# Mutating a nanobody against an AfsR/SARP family transcriptional regulator

The target, an AfsR/SARP family transcriptional regulator from Micromonosporaceae: MTVQFRVLGPPEVVRNGRVVPLGGPKQQALLALFLLRPNRFVAAGWLVDALWDARPPASAQTTLRTYVAGLRRAVEPQRSHREPARVLRSHPRGYELRVDADAVDADGVLGG

The starting nanobody, numbered sequentially along its chain: EVQLVESGGGLVQAGGSLRLSCVASGIPIELLVIAWYRQPPGNERDWVATIIMQFIFYADSVKGRFTVSRDNAKNTLYLQMNSLEPEDTATYYCWDRFDNIWGQGTLVTVSS

Co-folded model of the target and the binder:
């Protein structure tokens, strides 16, 4: 199974040649934040501040966890036997998106 | 190092328009998460807008009147301000969220 990320337009997850829906603008912006910092730890609190800026709702942390779960399903569909998450990893206080060098349609703009 | 320089502020009549610029150096601007903030005289900084790749989010107080755009070739972020009101009077700053770098600010005064 091959997962690709498009960044030359709206950030998208492409799986087996098909775009995987991510939901609304905030969910899509979450993917963008991970793609701007690929292969690196990103703190959950920082993500909340970036997505909701000055006035995060009381439910922001719960909403972020829901968005991450949706993104994880897009990049790593559940398999018949469970394996540890390899693409969107959880850490005690944040997350990391693992992106292979050839999995992004940008010619090195994202670094990485 | 990342540096941000705002320009384009000035005195404008209520109902008028003004375009602010934020020129980035040190890194391609499309790789930054940048917010516009403003500080009215004697008040705290208020969030105005944020750009994350192609996603732009606005404070309710400026929606429909202010527009963010980005020119990657000039490494510049713009804030087009239309239908200006006296309460828009403030020093306007751009902010690089990843590096926590602020510009020096540009003053906008809207006369009644």
């Amino acid at each position: 199974m091959t997962v690709q990320f498009r960044v030359l337009g709206p950030p998208e997850v492409v799986r087996n040649g098909r775009v995987v829906p991510l939901g609304g603008p905030k969910q899509q912006a979450l993917l963008a934040l991970f793609l701007l910092r690929p292969n690196r730890f990103v703190a959950a609190g920082w993500l909340v501040d970036a997505l909701w800026d000055a006035r995060p709702p009381a439910s922001a942390q719960t909403t972020l966890r829901t968005y991450v779960a949706g993104l994880r399903r897009a990049v790593e569909p559940q398999r018949s036997h469970r394996e540890p998450a390899r693409v969107l990893r959880s850490h005690p206080r944040g997350y990391e998106l693992r992106v292979d060098a050839d999995a992004v349609d940008a010619d090195g703009v994202l670094g990485g | 190092e990342v540096q941000l320089v705002e320009s384009g502020g000035g005195l404008v009549q209520a109902g008028g328009s003004l375009r602010l610029s934020c020129v980035a150096s040190g890194i391609p601007i499309e790789l930054l998460v940048i917010a516009w903030y403003r500080q009215p005289p004697g008040n705290e900084r208020d969030w105005v807008a944020t750009i994350i790749m192609q996603f732009i989010f606005y404070a309710d107080s400026v929606k429909g009147r202010f527009t963010v755009s980005r020119d990657n070739a000039k490494n510049t972020l713009y804030l087009q301000m239309n239908s200006l009101e006296p309460e828009d009077t403030a020093t306007y700053y751009c902010w690089d969220r990843f590096d926590n770098i602020w510009g020096q600010g540009t003053l906008v005064t809207v006369s009644s």

All structures and binding outcomes here are computed predictions, not laboratory measurements.

Mutant 1. Changing the nanobody's F to W at position 55, F to N at 57 and R to Y at 97 is predicted to weaken binding severely. In the starting design, F55 and F57 of CDR2 flank target A29, while R97 of CDR3 forms a salt bridge with target D53. Tyrosine cannot supply that charge, but the mutant has no reliable pose from which to assign blame.

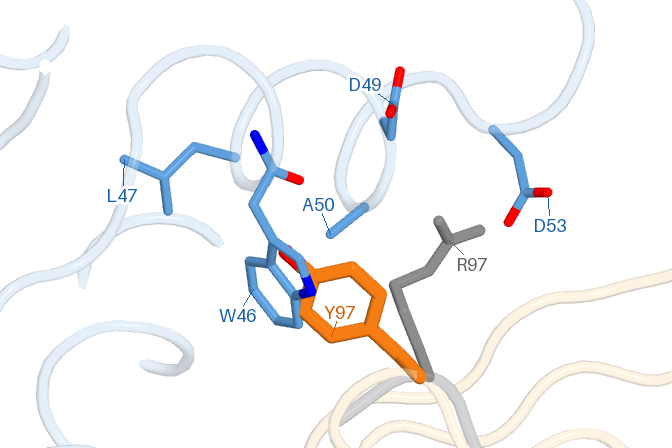
R to Y at position 97, overlaid on the earlier pose near target W46, D49 and D53, with the old side chain gray, the new one orange and target residues blue. Each close-up shows one of several predicted models, with close polar atoms joined by dashes; the discussion ignores those that don't recur across predictions.

Mutant 2. With L to M at position 31, V to I at 33 and F to P at 57, the nanobody underperforms badly in silico. Its L31 in CDR1 originally rests on target V109 and L110, and its V33 only grazes the target. No dependable complex emerges. Proline may be costly, since it removes an aromatic ring and constrains the backbone.

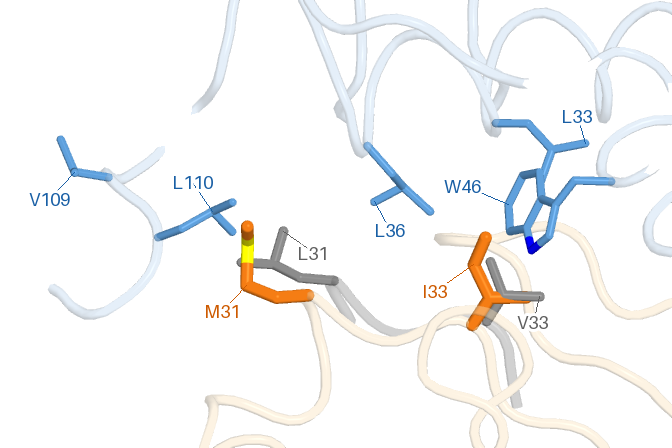
L to M at position 31 and V to I at 33, near target L33, L36, V109 and L110.

Mutant 3. Q to L at position 54 is expected to reduce affinity. This CDR2 glutamine hydrogen-bonds to the backbone of target G9. Leucine lies against target G9 and P10 but has no polar group to make that bond, and in this setting the added packing apparently does not compensate.

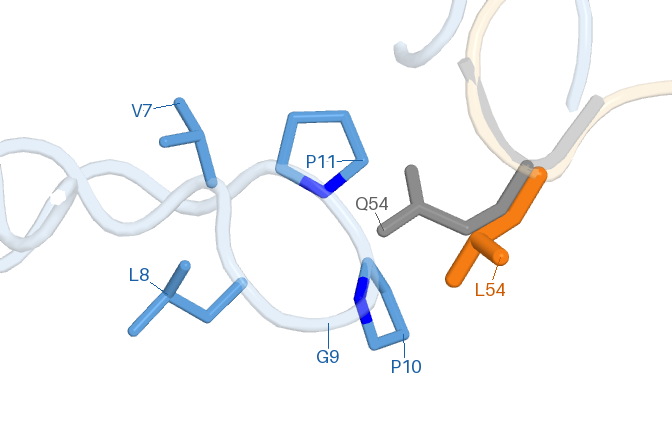
Q to L at position 54, beside target G9 and P10.

Mutant 4. E to R at position 30, L to M at 31 and F to L at 55 are together predicted to boost binding, and this mutant becomes the current lead. Residue 30 stays peripheral, M31 keeps target V109 but loses L110, and L55 keeps target P11, Q28 and A29 but loses A32. Nearby, nanobody I52 picks up target A32, M53 reaches target L35, and Q54 moves its hydrogen bond to the target's L8 backbone. A smaller residue 55 may let CDR2 settle differently, though its effect is not isolated.

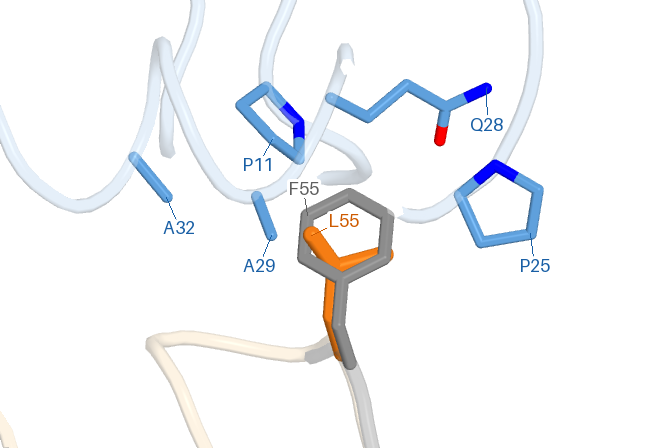
F to L at position 55, among target P11, Q28, A29 and A32.

Mutant 5. Reverting M to L at position 31 is predicted to be tolerated, with essentially no change, so the current lead keeps M31. Both hydrophobic side chains sit against target V109. This suggests that the previous gain owes more to position 30, position 55 or both.

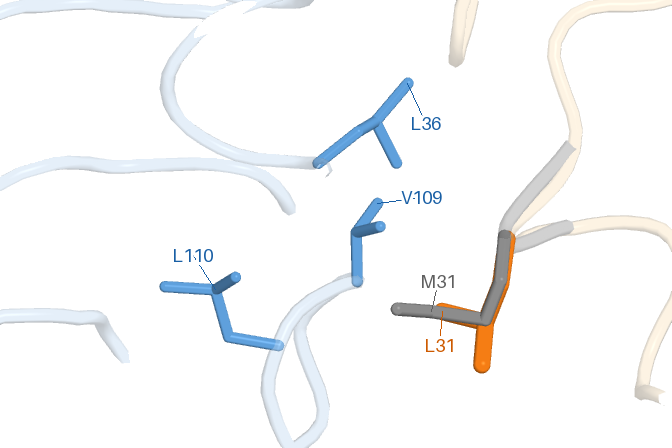
M to L at position 31, near target L36, V109 and L110.

Mutant 6. Pairing M to E at position 31 with L to V at 55 is expected to reduce affinity sharply. V55 retains leucine's partners and adds target P25, whereas E31 leaves target V109 and only brushes L36 and L110. A carboxylate is costly to strip of water beside a greasy patch, making E31 the likelier culprit.

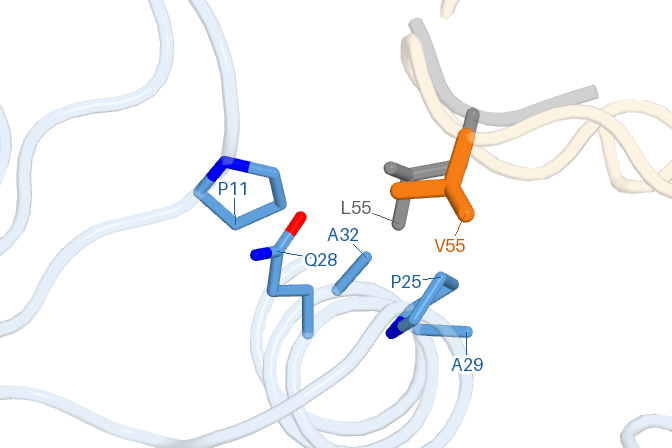
L to V at position 55, near target P11, P25, Q28 and A29.

Mutant 7. Q to M at position 54 plus R to N at 97 is predicted to be highly damaging. In the current lead, R97 lies against target W46 and A50, hydrogen-bonds to the D49 backbone and pairs with D53. Asparagine has neither its reach nor its charge, and methionine cannot repeat Q54's hydrogen bond. The mutant's placement is too uncertain to separate these effects.

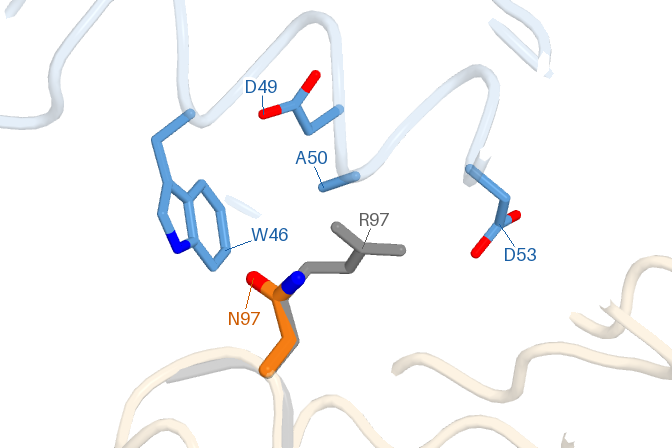
R to N at position 97, superimposed on the earlier pose near target W46, D49 and D53.

Mutant 8. Q to Y at position 54, L to N at 55 and F to Q at 98 are predicted to diminish binding greatly. The current lead's F98, in CDR3, nestles among target L36, R37 and W46. Putting polar amides at both 55 and 98 plausibly undermines hydrophobic packing, although no trustworthy pose is available to confirm it.

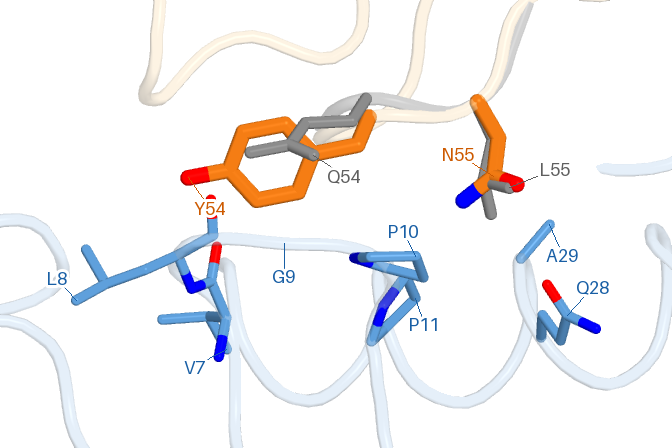
L to N at position 55 and Q to Y at 54, placed on the earlier pose near target G9, P11, Q28 and A29.

Mutant 9. M to S at position 53 outperforms the current lead in silico and replaces it. Methionine reaches target V7, A32, L35 and L36; serine instead hydrogen-bonds to the backbone of target V7 and G9 and touches P11. Nanobody M31 also gains target L36 and a backbone hydrogen bond to R37, while I52 shifts from target A32 to A29. A small hydroxyl side chain seems to suit this loop's exposed backbone and may allow a closer fit.

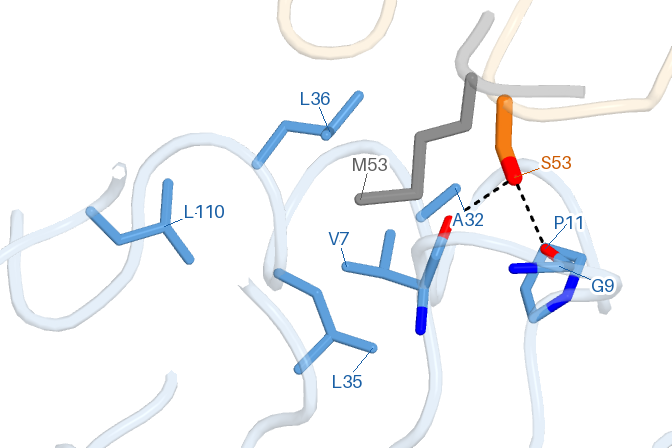
M to S at position 53, with target V7, G9, P11, A32 and L36.

Mutant 10. I to K at position 52 and S to F at 53 are expected to reduce affinity drastically, and no credible docking results. Lysine would bring a charge to where I52 meets the nonpolar target residues A29 and L33. Phenylalanine adds bulk and forfeits serine's hydrogen bonds, so either mutation could be responsible.

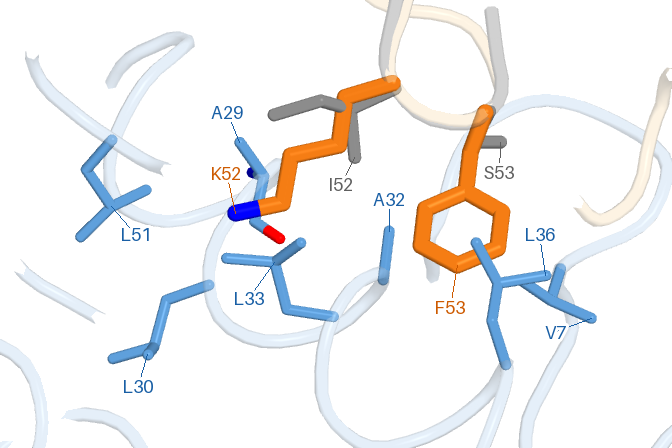
I to K at position 52 and S to F at 53, overlaid on the earlier pose near target V7, A29 and L33.

Mutant 11. Combining F to L at position 57 with F to R at 98 is predicted to weaken binding markedly. Leucine offers less surface than the ring that covers target P25, K26 and A29, and arginine would put a positive charge beside target R37. Both explanations are tentative because the complex is not reliably modelled.

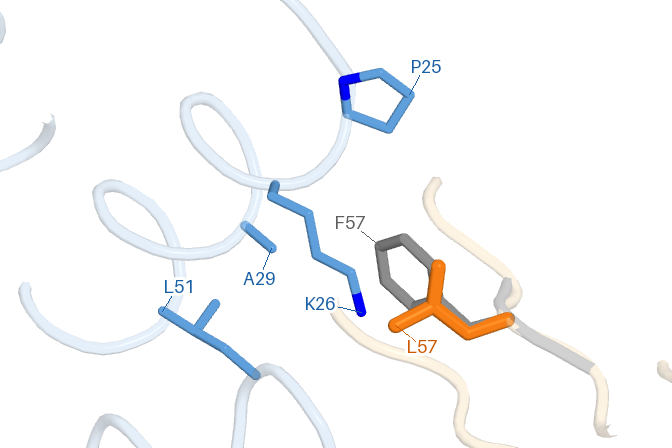
F to L at position 57, laid onto the earlier pose near target P25, K26 and A29.

Mutant 12. S to Q at position 53, L to K at 55 and F to Y at 57 underperform by a wide margin in silico, leaving the binding mode unresolved. Glutamine may be too long to copy serine's backbone bonds, and lysine adds charge where L55 meets target P11 and A29. The milder tyrosine mutation cannot be judged separately.

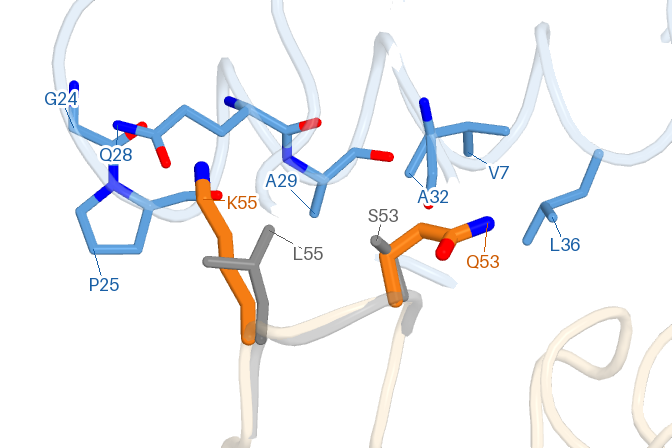
S to Q at position 53 and L to K at 55, set on the earlier pose near target V7, P25, Q28 and A29.

Mutant 13. T to H at position 50, S to E at 53 and Q to S at 54 are predicted to be very damaging. The nanobody shifts on the target. Its residue 50 trades a hydrogen bond to target D53 for one to the A50 backbone, E53 meets target A32 without serine's bonds, and S54 only skims target P10 and P11. CDR2 appears to lose its anchoring.

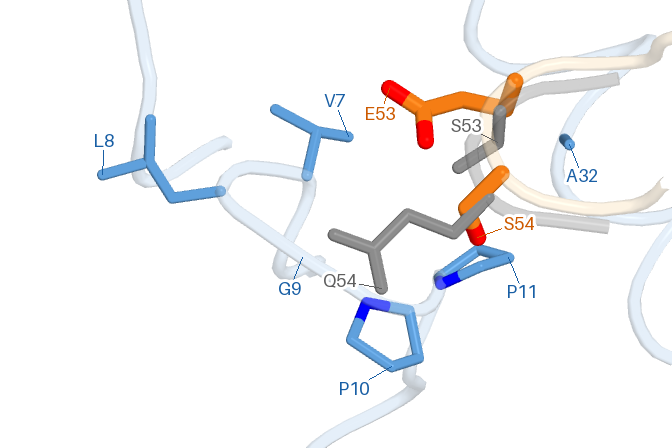
S to E at position 53 and Q to S at 54, near target V7, G9, P11 and A32.

Mutant 14. Q to S at position 54, L to Q at 55 and F to Y at 98 are predicted to diminish binding steeply. Serine offers less to rest on target G9, while the other mutations add polar groups near target P11 and L36. Without a well-defined pose, the cost of each remains unknown.

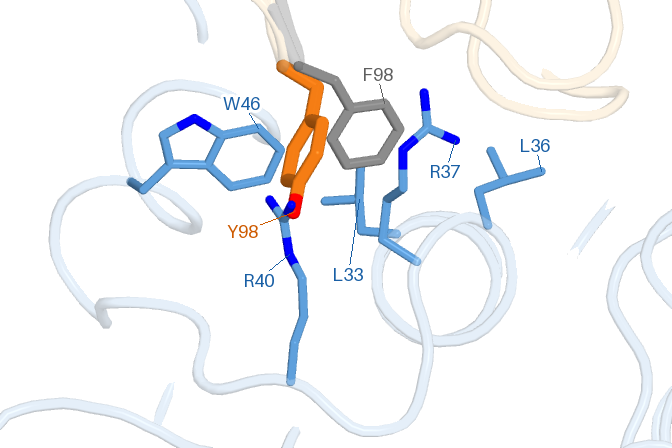
F to Y at position 98, overlaid on the earlier pose near target L36, R37 and W46.

Mutant 15. A large drop in affinity is expected from T to N at position 50, S to Q at 53 and R to H at 97. Nanobody T50 and R97 both engage target D53, and the shorter, mostly neutral histidine is a poor substitute in a salt bridge. Serine's hydroxyl is gone too, and the mutant finds no convincing placement.

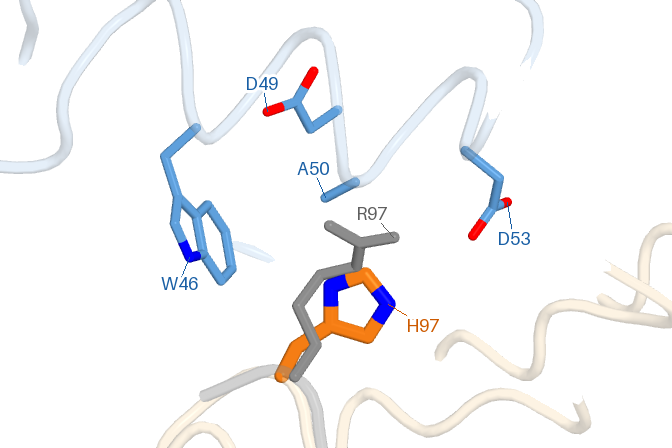
R to H at position 97, placed on the earlier pose near target W46, D49 and D53.

Mutant 16. P to N at position 28, S to M at 53 and L to I at 55 are predicted to weaken binding substantially. In CDR1, N28 loses proline's contact with target V109, while in CDR2, I55 keeps leucine's partners. M53 regains its old packing at the expense of serine's bonds, and nanobody M31 loses its bond to target R37. Reversing mutant 9 probably explains part of the decline.

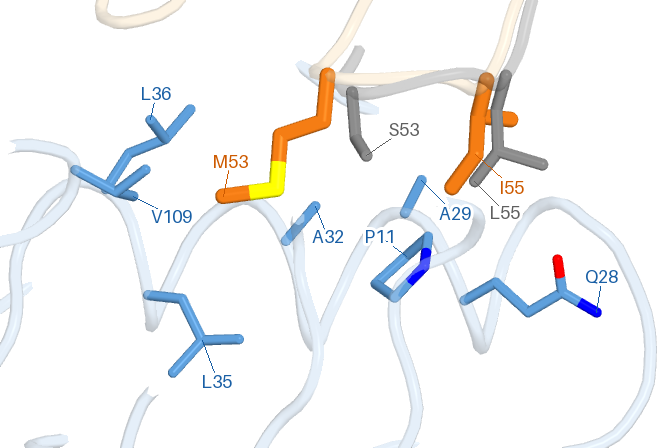
S to M at position 53 and L to I at 55, near target P11, Q28, A32 and L36.

Mutant 17. P to D at position 28 with Q to I at 54 is predicted to be advantageous, and becomes the current lead. D28 still touches target V109, and I54 extends glutamine's packing from target G9 to P10. Leucine makes the same contacts in mutant 3 yet underperforms. By now, however, Q54 has no hydrogen bond to lose, and S53 holds that backbone instead. This context, isoleucine's shape or D28 could account for the difference.

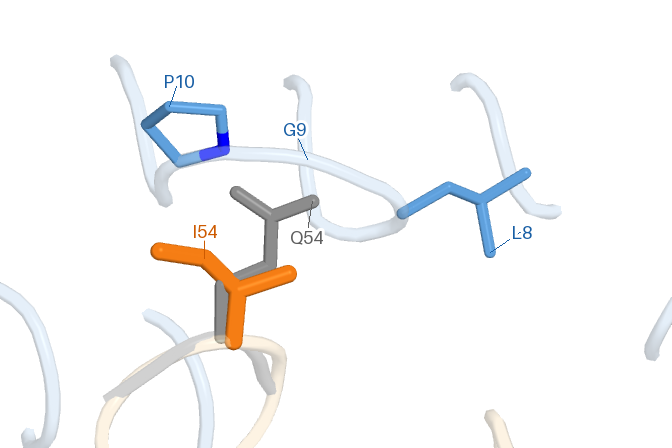
Q to I at position 54, beside target L8, G9 and P10.

Mutant 18. S to E at position 53, I to L at 54 and F to L at 98 are expected to reduce affinity heavily, with no reliable complex. Glutamate's carboxylate cannot donate hydrogen bonds as serine does and would lie near hydrophobic target residues. The leucines look gentler but may contribute.

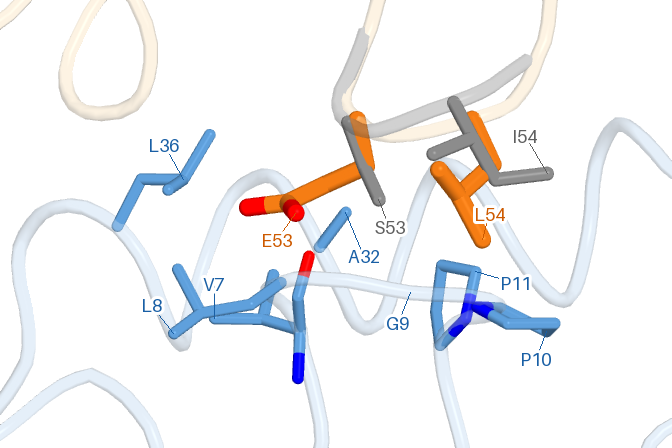
S to E at position 53 and I to L at 54, superimposed on the earlier pose near target V7, G9 and P10.

Mutant 19. On its own, F to L at position 98 underperforms the current lead in silico. Leucine still meets target L36, R37 and W46 and adds a backbone hydrogen bond to R37, while nanobody M31 loses its own and V33 gains target L33. The contacts do not clearly explain the loss; the aromatic ring may simply fill this site better.

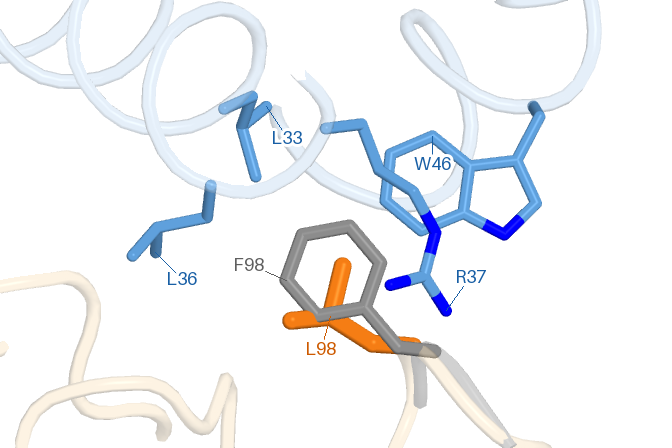
F to L at position 98, among target L36, R37 and W46.

The best design overall is mutant 17, which carries forward the mutations of mutants 4 and 9. It has a confidently modelled interface and far outperforms the starting nanobody in silico.

Its sequence: EVQLVESGGGLVQAGGSLRLSCVASGIDIRMLVIAWYRQPPGNERDWVATIISILIFYADSVKGRFTVSRDNAKNTLYLQMNSLEPEDTATYYCWDRFDNIWGQGTLVTVSS

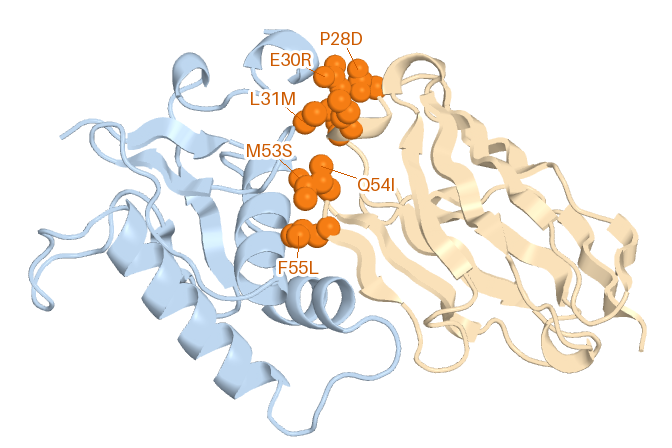
The whole final complex, with the target pale blue, the nanobody pale orange and side chains that differ from the start as orange spheres.

Against this target, the predictions favor hydrophobic packing held in place by well-positioned polar groups. The clearest preferences, each from a single mutation, are for a small serine at nanobody position 53, bonding to the target's V7 and G9 backbone, and for phenylalanine at 98 against target L36, R37 and W46. Methionine or leucine at 31 suits the patch around target V109.

In CDR2, the favored design places nonpolar I52, I54, L55 and F57 over the target's G9 to P11 loop and the helix around A29. Nanobody W47, T50 and R97 surround the acidic target D53, with arginine supplying the positive charge. Nanobody D28 and R30 contact target V109 and L8, but their individual value is unknown.

The predictions argue against longer side chains at 53, charged or polar residues at 31, 52, 55 and 98, and replacing T50, F57 or R97. Most of these warnings come from combined mutations, so they are less certain for any one position.